# Reading a nanobody interface, substitution by substitution

Our target is a Streptomycetaceae protein of the antibiotic biosynthesis monooxygenase family, possibly just one domain of it. The site combines a helical surface with a neighbouring strand. Every structure and binding effect we discuss is predicted by computer, not measured.

Here is the target: MNEVQNNGATPLAVVAVFRLKGDAAEFEQLLAEQGELMQADAGFRFGILARSAESPDTYVNIAWWRDSVSYLTVVRSYAFASRAMSGIGRLADTRIDRLAALEPDGTLLPADGAEQGLLELAAFDLPEDADRAGFEQRLSGQAASLAARDDVAQVALARSLVRPGGYTALSWRTADGPAADDWPAWAAGQETGRYRVVSVVAPVAV

And here is our binder, the starting nanobody: QVQLVESGGGLVQAGGSLRLSCAASGSLDGALYMGWYRQAPGKQRELVAAINSGGIIVYADSVKGRFTLSRDNAKNTVYLQMNSLKPEDTAVYYCNVNIEANYWGQGTQVTVSS

A model of the two together, with the target as the first chain:
Amino acid sequence: MNEVQNNGATPLAVVAVFRLKGDAAEFEQLLAEQGELMQADAGFRFGILARSAESPDTYVNIAWWRDSVSYLTVVRSYAFASRAMSGIGRLADTRIDRLAALEPDGTLLPADGAEQGLLELAAFDLPEDADRAGFEQRLSGQAASLAARDDVAQVALARSLVRPGGYTALSWRTADGPAADDWPAWAAGQETGRYRVVSVVAPVAV
Amino acid sequence: QVQLVESGGGLVQAGGSLRLSCAASGSLDGALYMGWYRQAPGKQRELVAAINSGGIIVYADSVKGRFTLSRDNAKNTVYLQMNSLKPEDTAVYYCNVNIEANYWGQGTQVTVSS
Repeated sequence: MNEVQNNGATPLAVVAVFRLKGDAAEFEQLLAEQGELMQADAGFRFGILARSAESPDTYVNIAWWRDSVSYLTVVRSYAFASRAMSGIGRLADTRIDRLAALEPDGTLLPADGAEQGLLELAAFDLPEDADRAGFEQRLSGQAASLAARDDVAQVALARSLVRPGGYTALSWRTADGPAADDWPAWAAGQETGRYRVVSVVAPVAV
Repeated sequence: QVQLVESGGGLVQAGGSLRLSCAASGSLDGALYMGWYRQAPGKQRELVAAINSGGIIVYADSVKGRFTLSRDNAKNTVYLQMNSLKPEDTAVYYCNVNIEANYWGQGTQVTVSS
């Protein structure tokens, strides 16, 4: 049973990774329908569906929300739950993470135009007794180094709200290029993936 | 890593009942959803019943009123009570739990004879 974050005031990004087992066009259509439900809520900020450059059966959906309460209200509704479990659950295996910005005033939202490039996600998991402050300092330093590169439009760092000791880096690259190992070996447990956006979902103007 | 073991399948006459159980090797705390899918030969996997983290239960239209999903968090177990079984309910039934990832059981066969 997932817990709602206390007070629910923190903006978040919800990252769903899908391993597709069925028809891709049907999957993408169902995700578009889910996007319509999300964009109708006042707390929805932005969404993308992206496909892995390395594994065509892998997709990521990222939805940015004002707060956890807004997100949970939508995904716990019957309309959303029935489509997710009946449609998407048939077509894909799903992993879902909820992320908050590592820096108190930081944002996980892509800057305008960044979604036209390549998204790289890197996930890190620290043991319970690891030096988290030291790791966060090193992660921030690497993010700053990456952000200084000409081929990187934006780097955002997040703490997982559901994985204790979990962190995720979202890097927006400016174009296709050769894969590079942007994260050093000290980032134990690292999972990386590169994704090209196939669709976006904007909030509905009122 | 979570392992799921289904039990309770078998052969039953139309109109009969079965109760499926899915025991998890670890805690189901934090699950986004949990429930049952089924797959008949030559068909795609389809939802039977699932419950999300908010307590919303979704049933396939074909099983509404006949099947009941429940869970026992202390035993880390999800149940499916199947009543008024029909031959078209014949399939392999798979337990599914989504926590940080999807976990699937190996499946249990349900066969409903007319």

We number each chain sequentially, without an antibody numbering scheme. At the outset, the binder's CDR2 and framework lie against the target's helical surface, around Tyr78 and Met85, while CDR3 follows the target's strand from Asp93 to Ile96. Substitutions are always in the binder, and each trial modifies the working design, our best so far.

## Trial 1

We begin with Asp29→Ser and Asn102→Thr, and affinity probably rises above that of the starting design. Position 29, in CDR1, makes no lasting contact either way. In CDR3, Thr102 keeps the backbone pairing with target Thr94, adds a hydrogen bond to that backbone, and packs against target Asp93. Threonine is the likelier contributor, and we carry both substitutions forward.

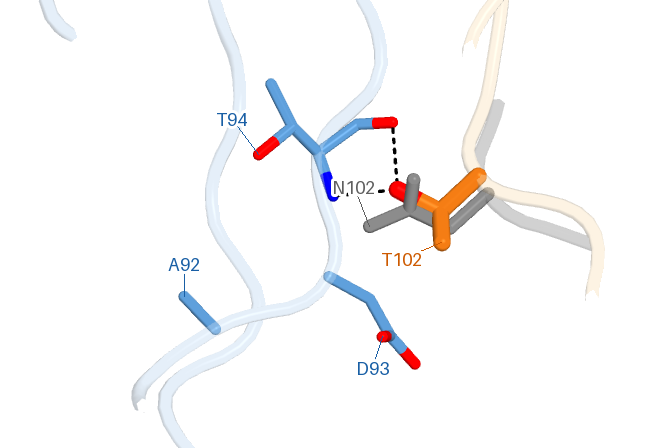
Asn102→Thr beside target Asp93 and Thr94, with the old side chain gray, the new one orange and target residues blue. Here and below, any dashes link polar atoms that lie close in one sampled model; the text goes by what most predictions agree on, which may be fewer bonds.

## Trial 2

With Ser53→Met and Asn98→Trp, predicted binding is preserved. In CDR2, methionine gives up serine's hydrogen bond to target Arg76. In CDR3, tryptophan trades a bond to target Thr94's backbone for packing against that residue and Gly89. Gains and losses may cancel, and the working design stands.

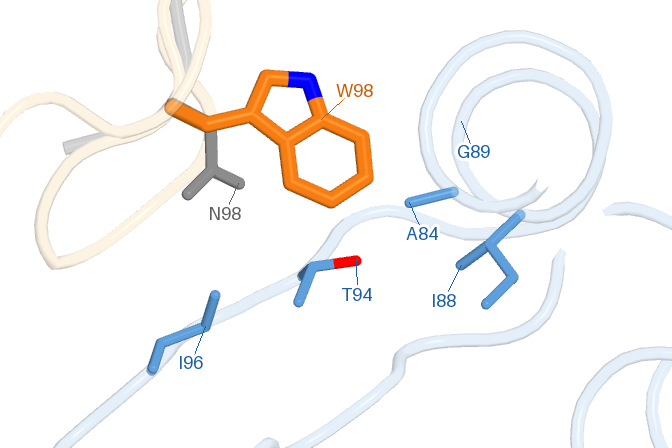
Asn98→Trp near target Gly89, Thr94 and Ile96.

## Trial 3

Next come Tyr33→Phe and Glu100→Ser, and the modelled grip loosens. The binder's ring at 33 still rests on target Met85, and position 100 still pairs with target Ile96 through its backbone. These contacts leave the loss unexplained.

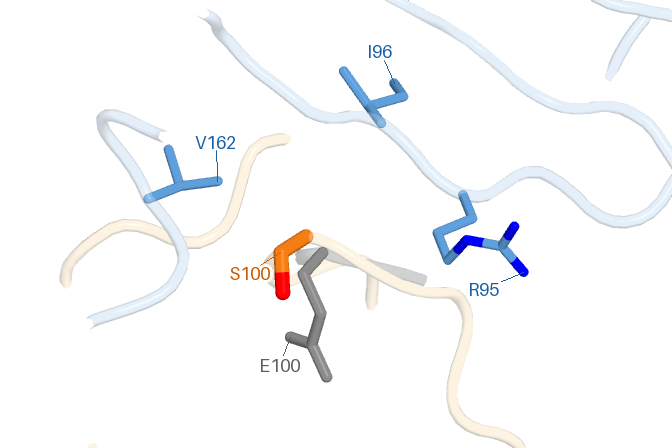
Glu100→Ser near target Arg95, Ile96 and Val162.

## Trial 4

The Ser53→Tyr variant's affinity probably sinks below the working design's. A hydrogen bond to target Arg76 becomes a packing contact. Methionine, in its pair, lost that bond without net cost, so the rigid ring itself may fit poorly.

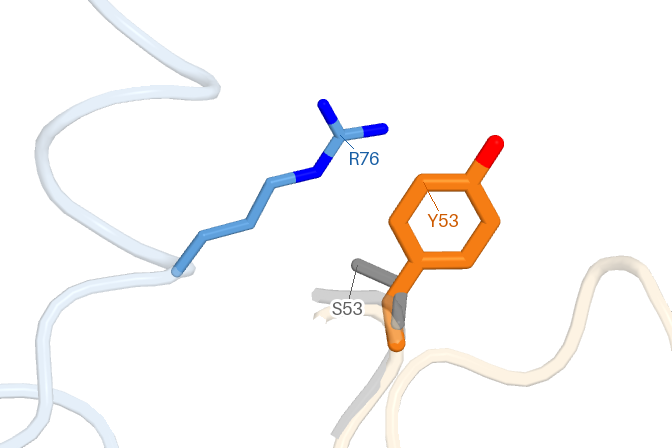
Ser53→Tyr beside target Arg76.

## Trial 5

With Ile56→Leu and Ala101→Val, predicted binding is diminished. Leucine still packs on target Tyr78 and valine on target Arg95, while binder Glu100 newly reaches target Val162. The contacts offer no clear reason, and we cannot separate the two substitutions.

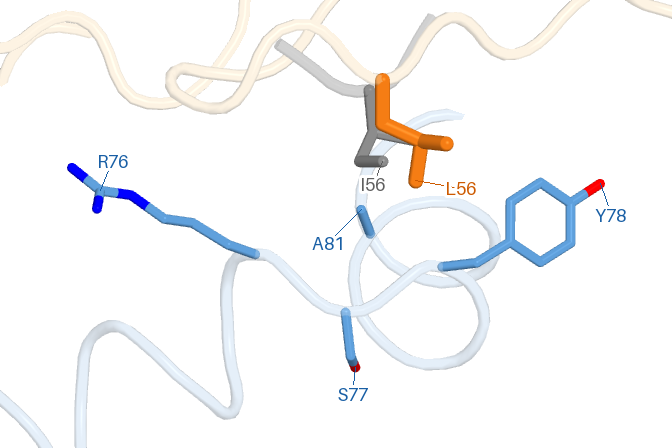
Ile56→Leu near target Tyr78 and Ala81.

## Trial 6

Now take Asn52→Thr alone, in CDR2: the computed grip tightens. That is curious, because asparagine bonded to target Arg76's backbone and packed on target Ala81, and threonine only grazes them. But look at binder Tyr33. It now hydrogen-bonds to target Val75's backbone and packs on Ala81, so the shorter threonine may let it settle in. We keep Thr52.

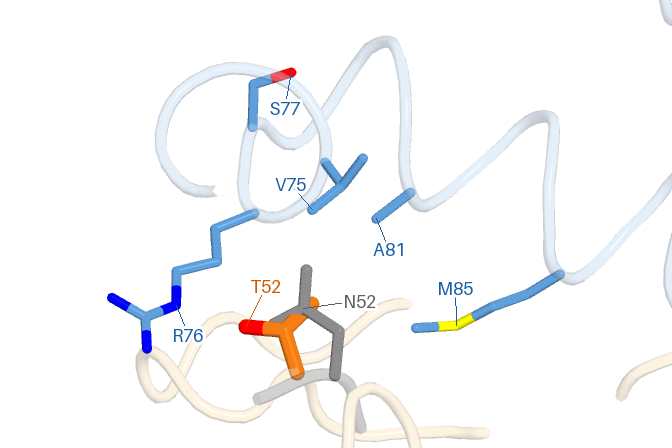
Asn52→Thr near target Val75, Arg76 and Ala81.

## Trial 7

With Val58→Ile and Asn98→Leu, affinity probably rises far above the working design's. Ile58, in CDR2, keeps target Tyr78 and Ser82 and exchanges Met85 for Ala81. Where Asn98 now merely brushed target Thr94, leucine packs against both Thr94 and Ile96. Binder Thr52 also closes on target Arg76. Better burial of nonpolar surface is a plausible explanation, and the pair goes forward together.

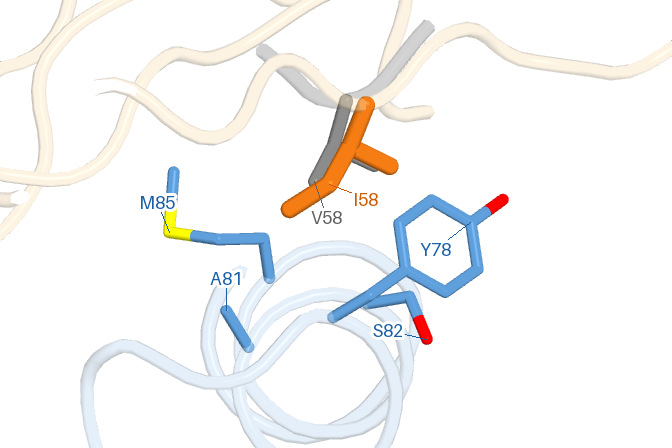
Val58→Ile beside target Tyr78, Ala81 and Ser82.

## Trial 8

With Tyr33→Ile, predicted binding is greatly diminished. Tyrosine bonded to target Val75's backbone and covered target Ala81, Ala84 and Met85; isoleucine retains only Met85. Binder Leu32 and Thr52 lose their packing too. A short hydrophobic side chain apparently cannot span this patch.

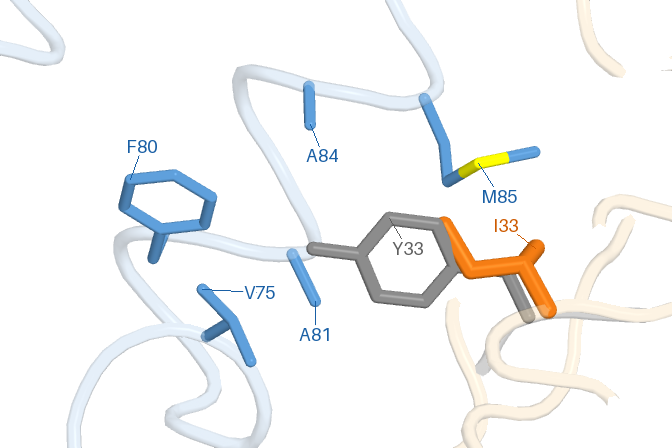
Tyr33→Ile near target Val75, Ala81, Ala84 and Met85.

## Trial 9

We restore two asparagines, Thr52→Asn and Thr102→Asn, and the modelled grip loosens. Asn52 regains its bond to target Arg76's backbone, but binder Tyr33 loses target Val75 and Ala81, mirroring trial 6. Asn102 keeps the bonds to target Thr94 but not the packing on Asp93. A salt bridge from binder Arg45 to target Asp93 does not appear to compensate.

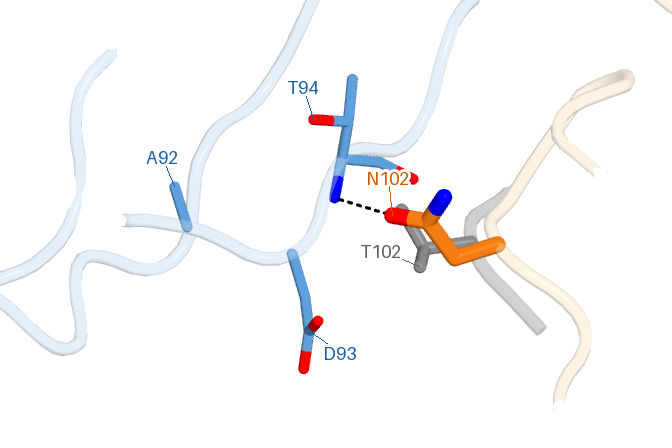
Thr102→Asn beside target Asp93 and Thr94.

## Trial 10

With Ser53→Asp and Thr102→His, affinity probably falls below the working design's. Aspartate forms a salt bridge with target Arg76 and reaches the target's N-terminal Glu3 and Val4. Histidine, however, loses the bonds to target Thr94, and the framework loses contacts with target Gly89 and Arg90. Disturbing the strand pairing may outweigh the attractive charge pair.

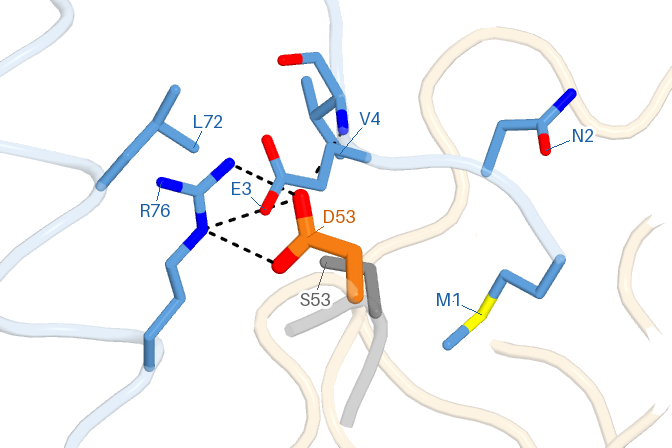
Ser53→Asp near target Glu3, Val4 and Arg76.

## Trial 11

With Tyr33→Glu and Ala101→Pro, predicted binding is sharply diminished. No reliable complex emerges, so we have no new contacts to read. Glutamate would bring charge to a largely nonpolar patch, and proline could distort CDR3 beside target Arg95. Either might be responsible.

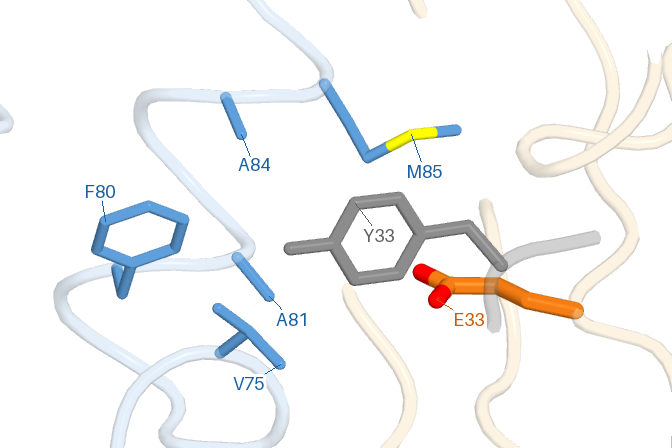
Tyr33→Glu, overlaid on the working design's pose, near target Val75, Ala81 and Met85.

## Trial 12

Here is Tyr33→Phe on its own, and the computed grip loosens. Removing just the hydroxyl eliminates the bond to target Val75, and the ring keeps Met85 while leaving Ala81 and Ala84. Phenylalanine costs less than isoleucine did, suggesting that both ring and hydroxyl contribute.

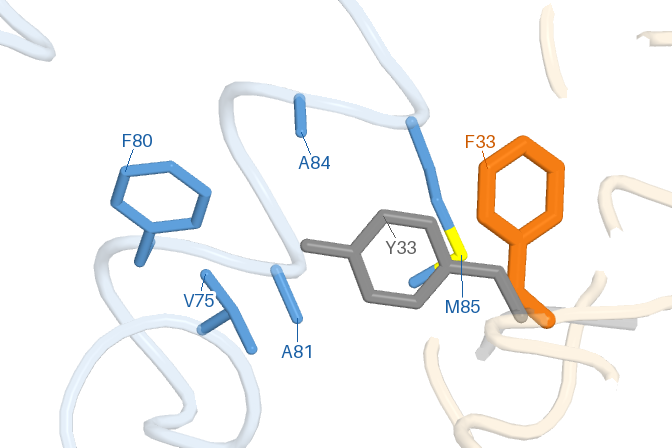
Tyr33→Phe near target Val75, Ala81, Ala84 and Met85.

## Trial 13

With Ile57→Leu and Thr102→Ala, affinity probably drops below the working design's. Position 57 only skims target Tyr78 in either form. Alanine preserves the backbone pairing with target Thr94 but loses the additional bond and the packing on Asp93, and binder Ala101 leaves target Arg95. That makes position 102 the likelier cause.

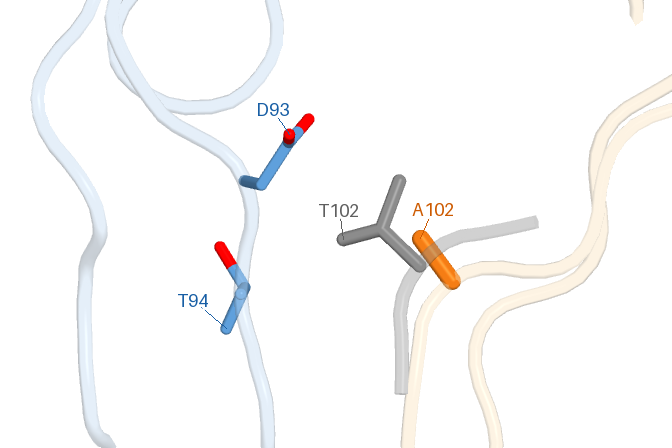
Thr102→Ala beside target Asp93 and Thr94.

## Trial 14

With Thr52→Asn and Glu100→Asp, predicted binding is diminished. Aspartate maintains the backbone pairing with target Ile96. Asparagine bonds to target Arg76's backbone and packs on Ala81 and Met85, yet binder Tyr33 again loses its bond to target Val75. Asparagine seems to make its contacts at tyrosine's expense.

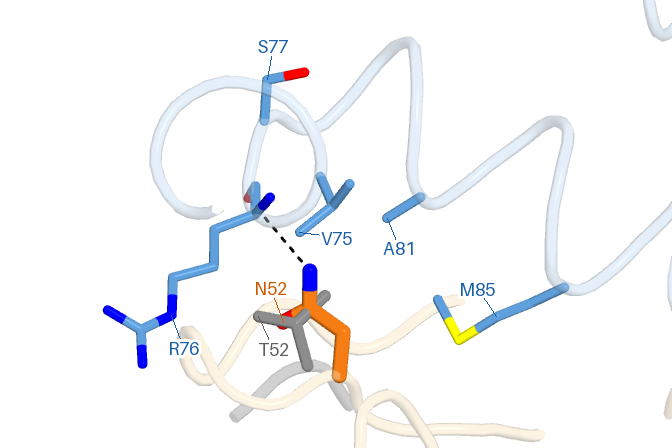
Thr52→Asn near target Arg76, Ala81 and Met85.

## Trial 15

With Ile58→His and Asn96→Trp, the modelled grip neither tightens nor loosens. Histidine hydrogen-bonds to target Tyr78 but gives up Ala81. Tryptophan, in CDR3, packs on target Met85 and Gly89, where asparagine hardly made contact. Meanwhile, binder Gln44 loses its bond to target Arg90. The exchanges may balance, and we keep the working design.

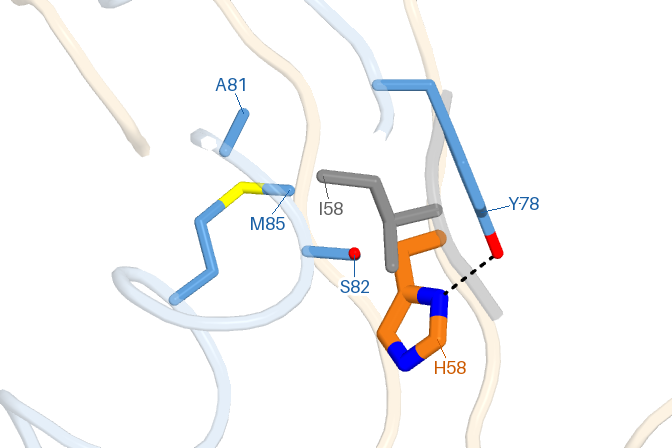
Ile58→His beside target Tyr78, Ala81 and Ser82.

## Trial 16

With Leu98→Asn and Glu100→Asp, affinity probably sinks far below the working design's. Asparagine abandons leucine's packing on target Thr94 and Ile96, while aspartate retains the backbone pairing. Asp100 also featured in trial 14's smaller loss, so we suspect the missing leucine, though neither substitution is isolated.

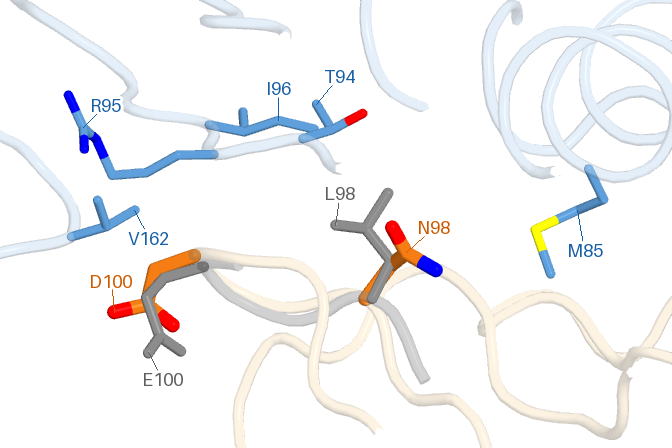
Leu98→Asn and Glu100→Asp near target Thr94, Arg95 and Ile96.

## Trial 17

With Tyr33→Lys and Ser53→Thr, predicted binding is greatly diminished, and no dependable pose is found. Serine to threonine is chemically modest, whereas lysine removes the ring and brings positive charge near target Arg76. We suspect lysine but have no contacts to confirm it.

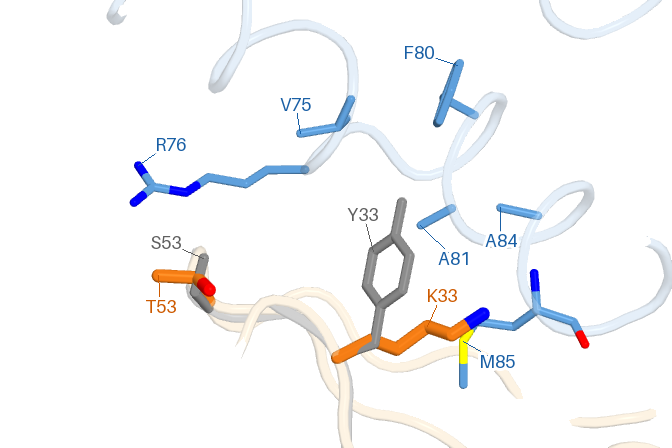
Tyr33→Lys and Ser53→Thr, overlaid on the working design's pose, near target Val75, Arg76 and Met85.

## What this target wants

Our best design comes from trial 7 and carries Asp29→Ser, Asn52→Thr, Val58→Ile, Asn98→Leu and Asn102→Thr. It is predicted to bind far better than the start, with a confidently modelled interface.

Here is its sequence: QVQLVESGGGLVQAGGSLRLSCAASGSLSGALYMGWYRQAPGKQRELVAAITSGGIIIYADSVKGRFTLSRDNAKNTVYLQMNSLKPEDTAVYYCNVLIEATYWGQGTQVTVSS

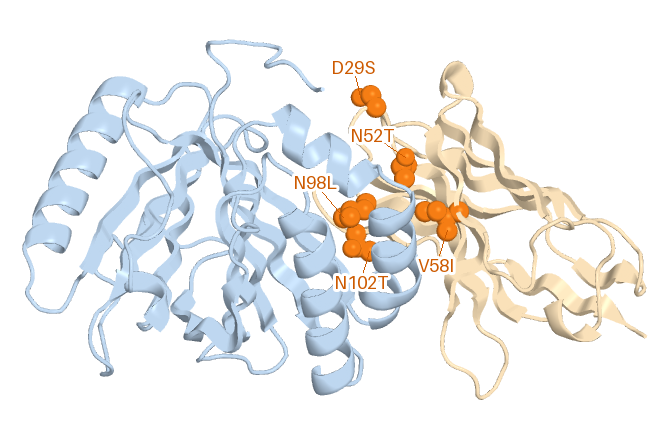
The final complex, with the target pale blue, the binder pale orange and side chains changed from the start as orange spheres.

On the helical surface, the predictions favor binder Tyr33, its ring over target Ala81, Ala84 and Met85 and its hydroxyl reaching Val75's backbone. They favor a compact Thr52 nearby, a small Ser53 bonding to target Arg76, and isoleucines at 56 and 58 against target Tyr78, although His58 is tolerated alongside Trp96. Binder Tyr37, Leu47 and Ala50 also pack on target Met85, but go untested.

Along the strand, they favor a hydrophobic Leu98 over target Thr94 and Ile96, backbone pairing through binder Glu100 and Thr102, and a small Ala101 beside target Arg95. Much of this evidence comes from paired substitutions.

The predictions argue against replacing the binder's Tyr33, above all with an aliphatic or charged residue, and against tyrosine at 53, asparagine at 52 or 98, and departures from threonine at 102. They favor close nonpolar packing and well-placed backbone hydrogen bonds over simply adding bulk or salt bridges.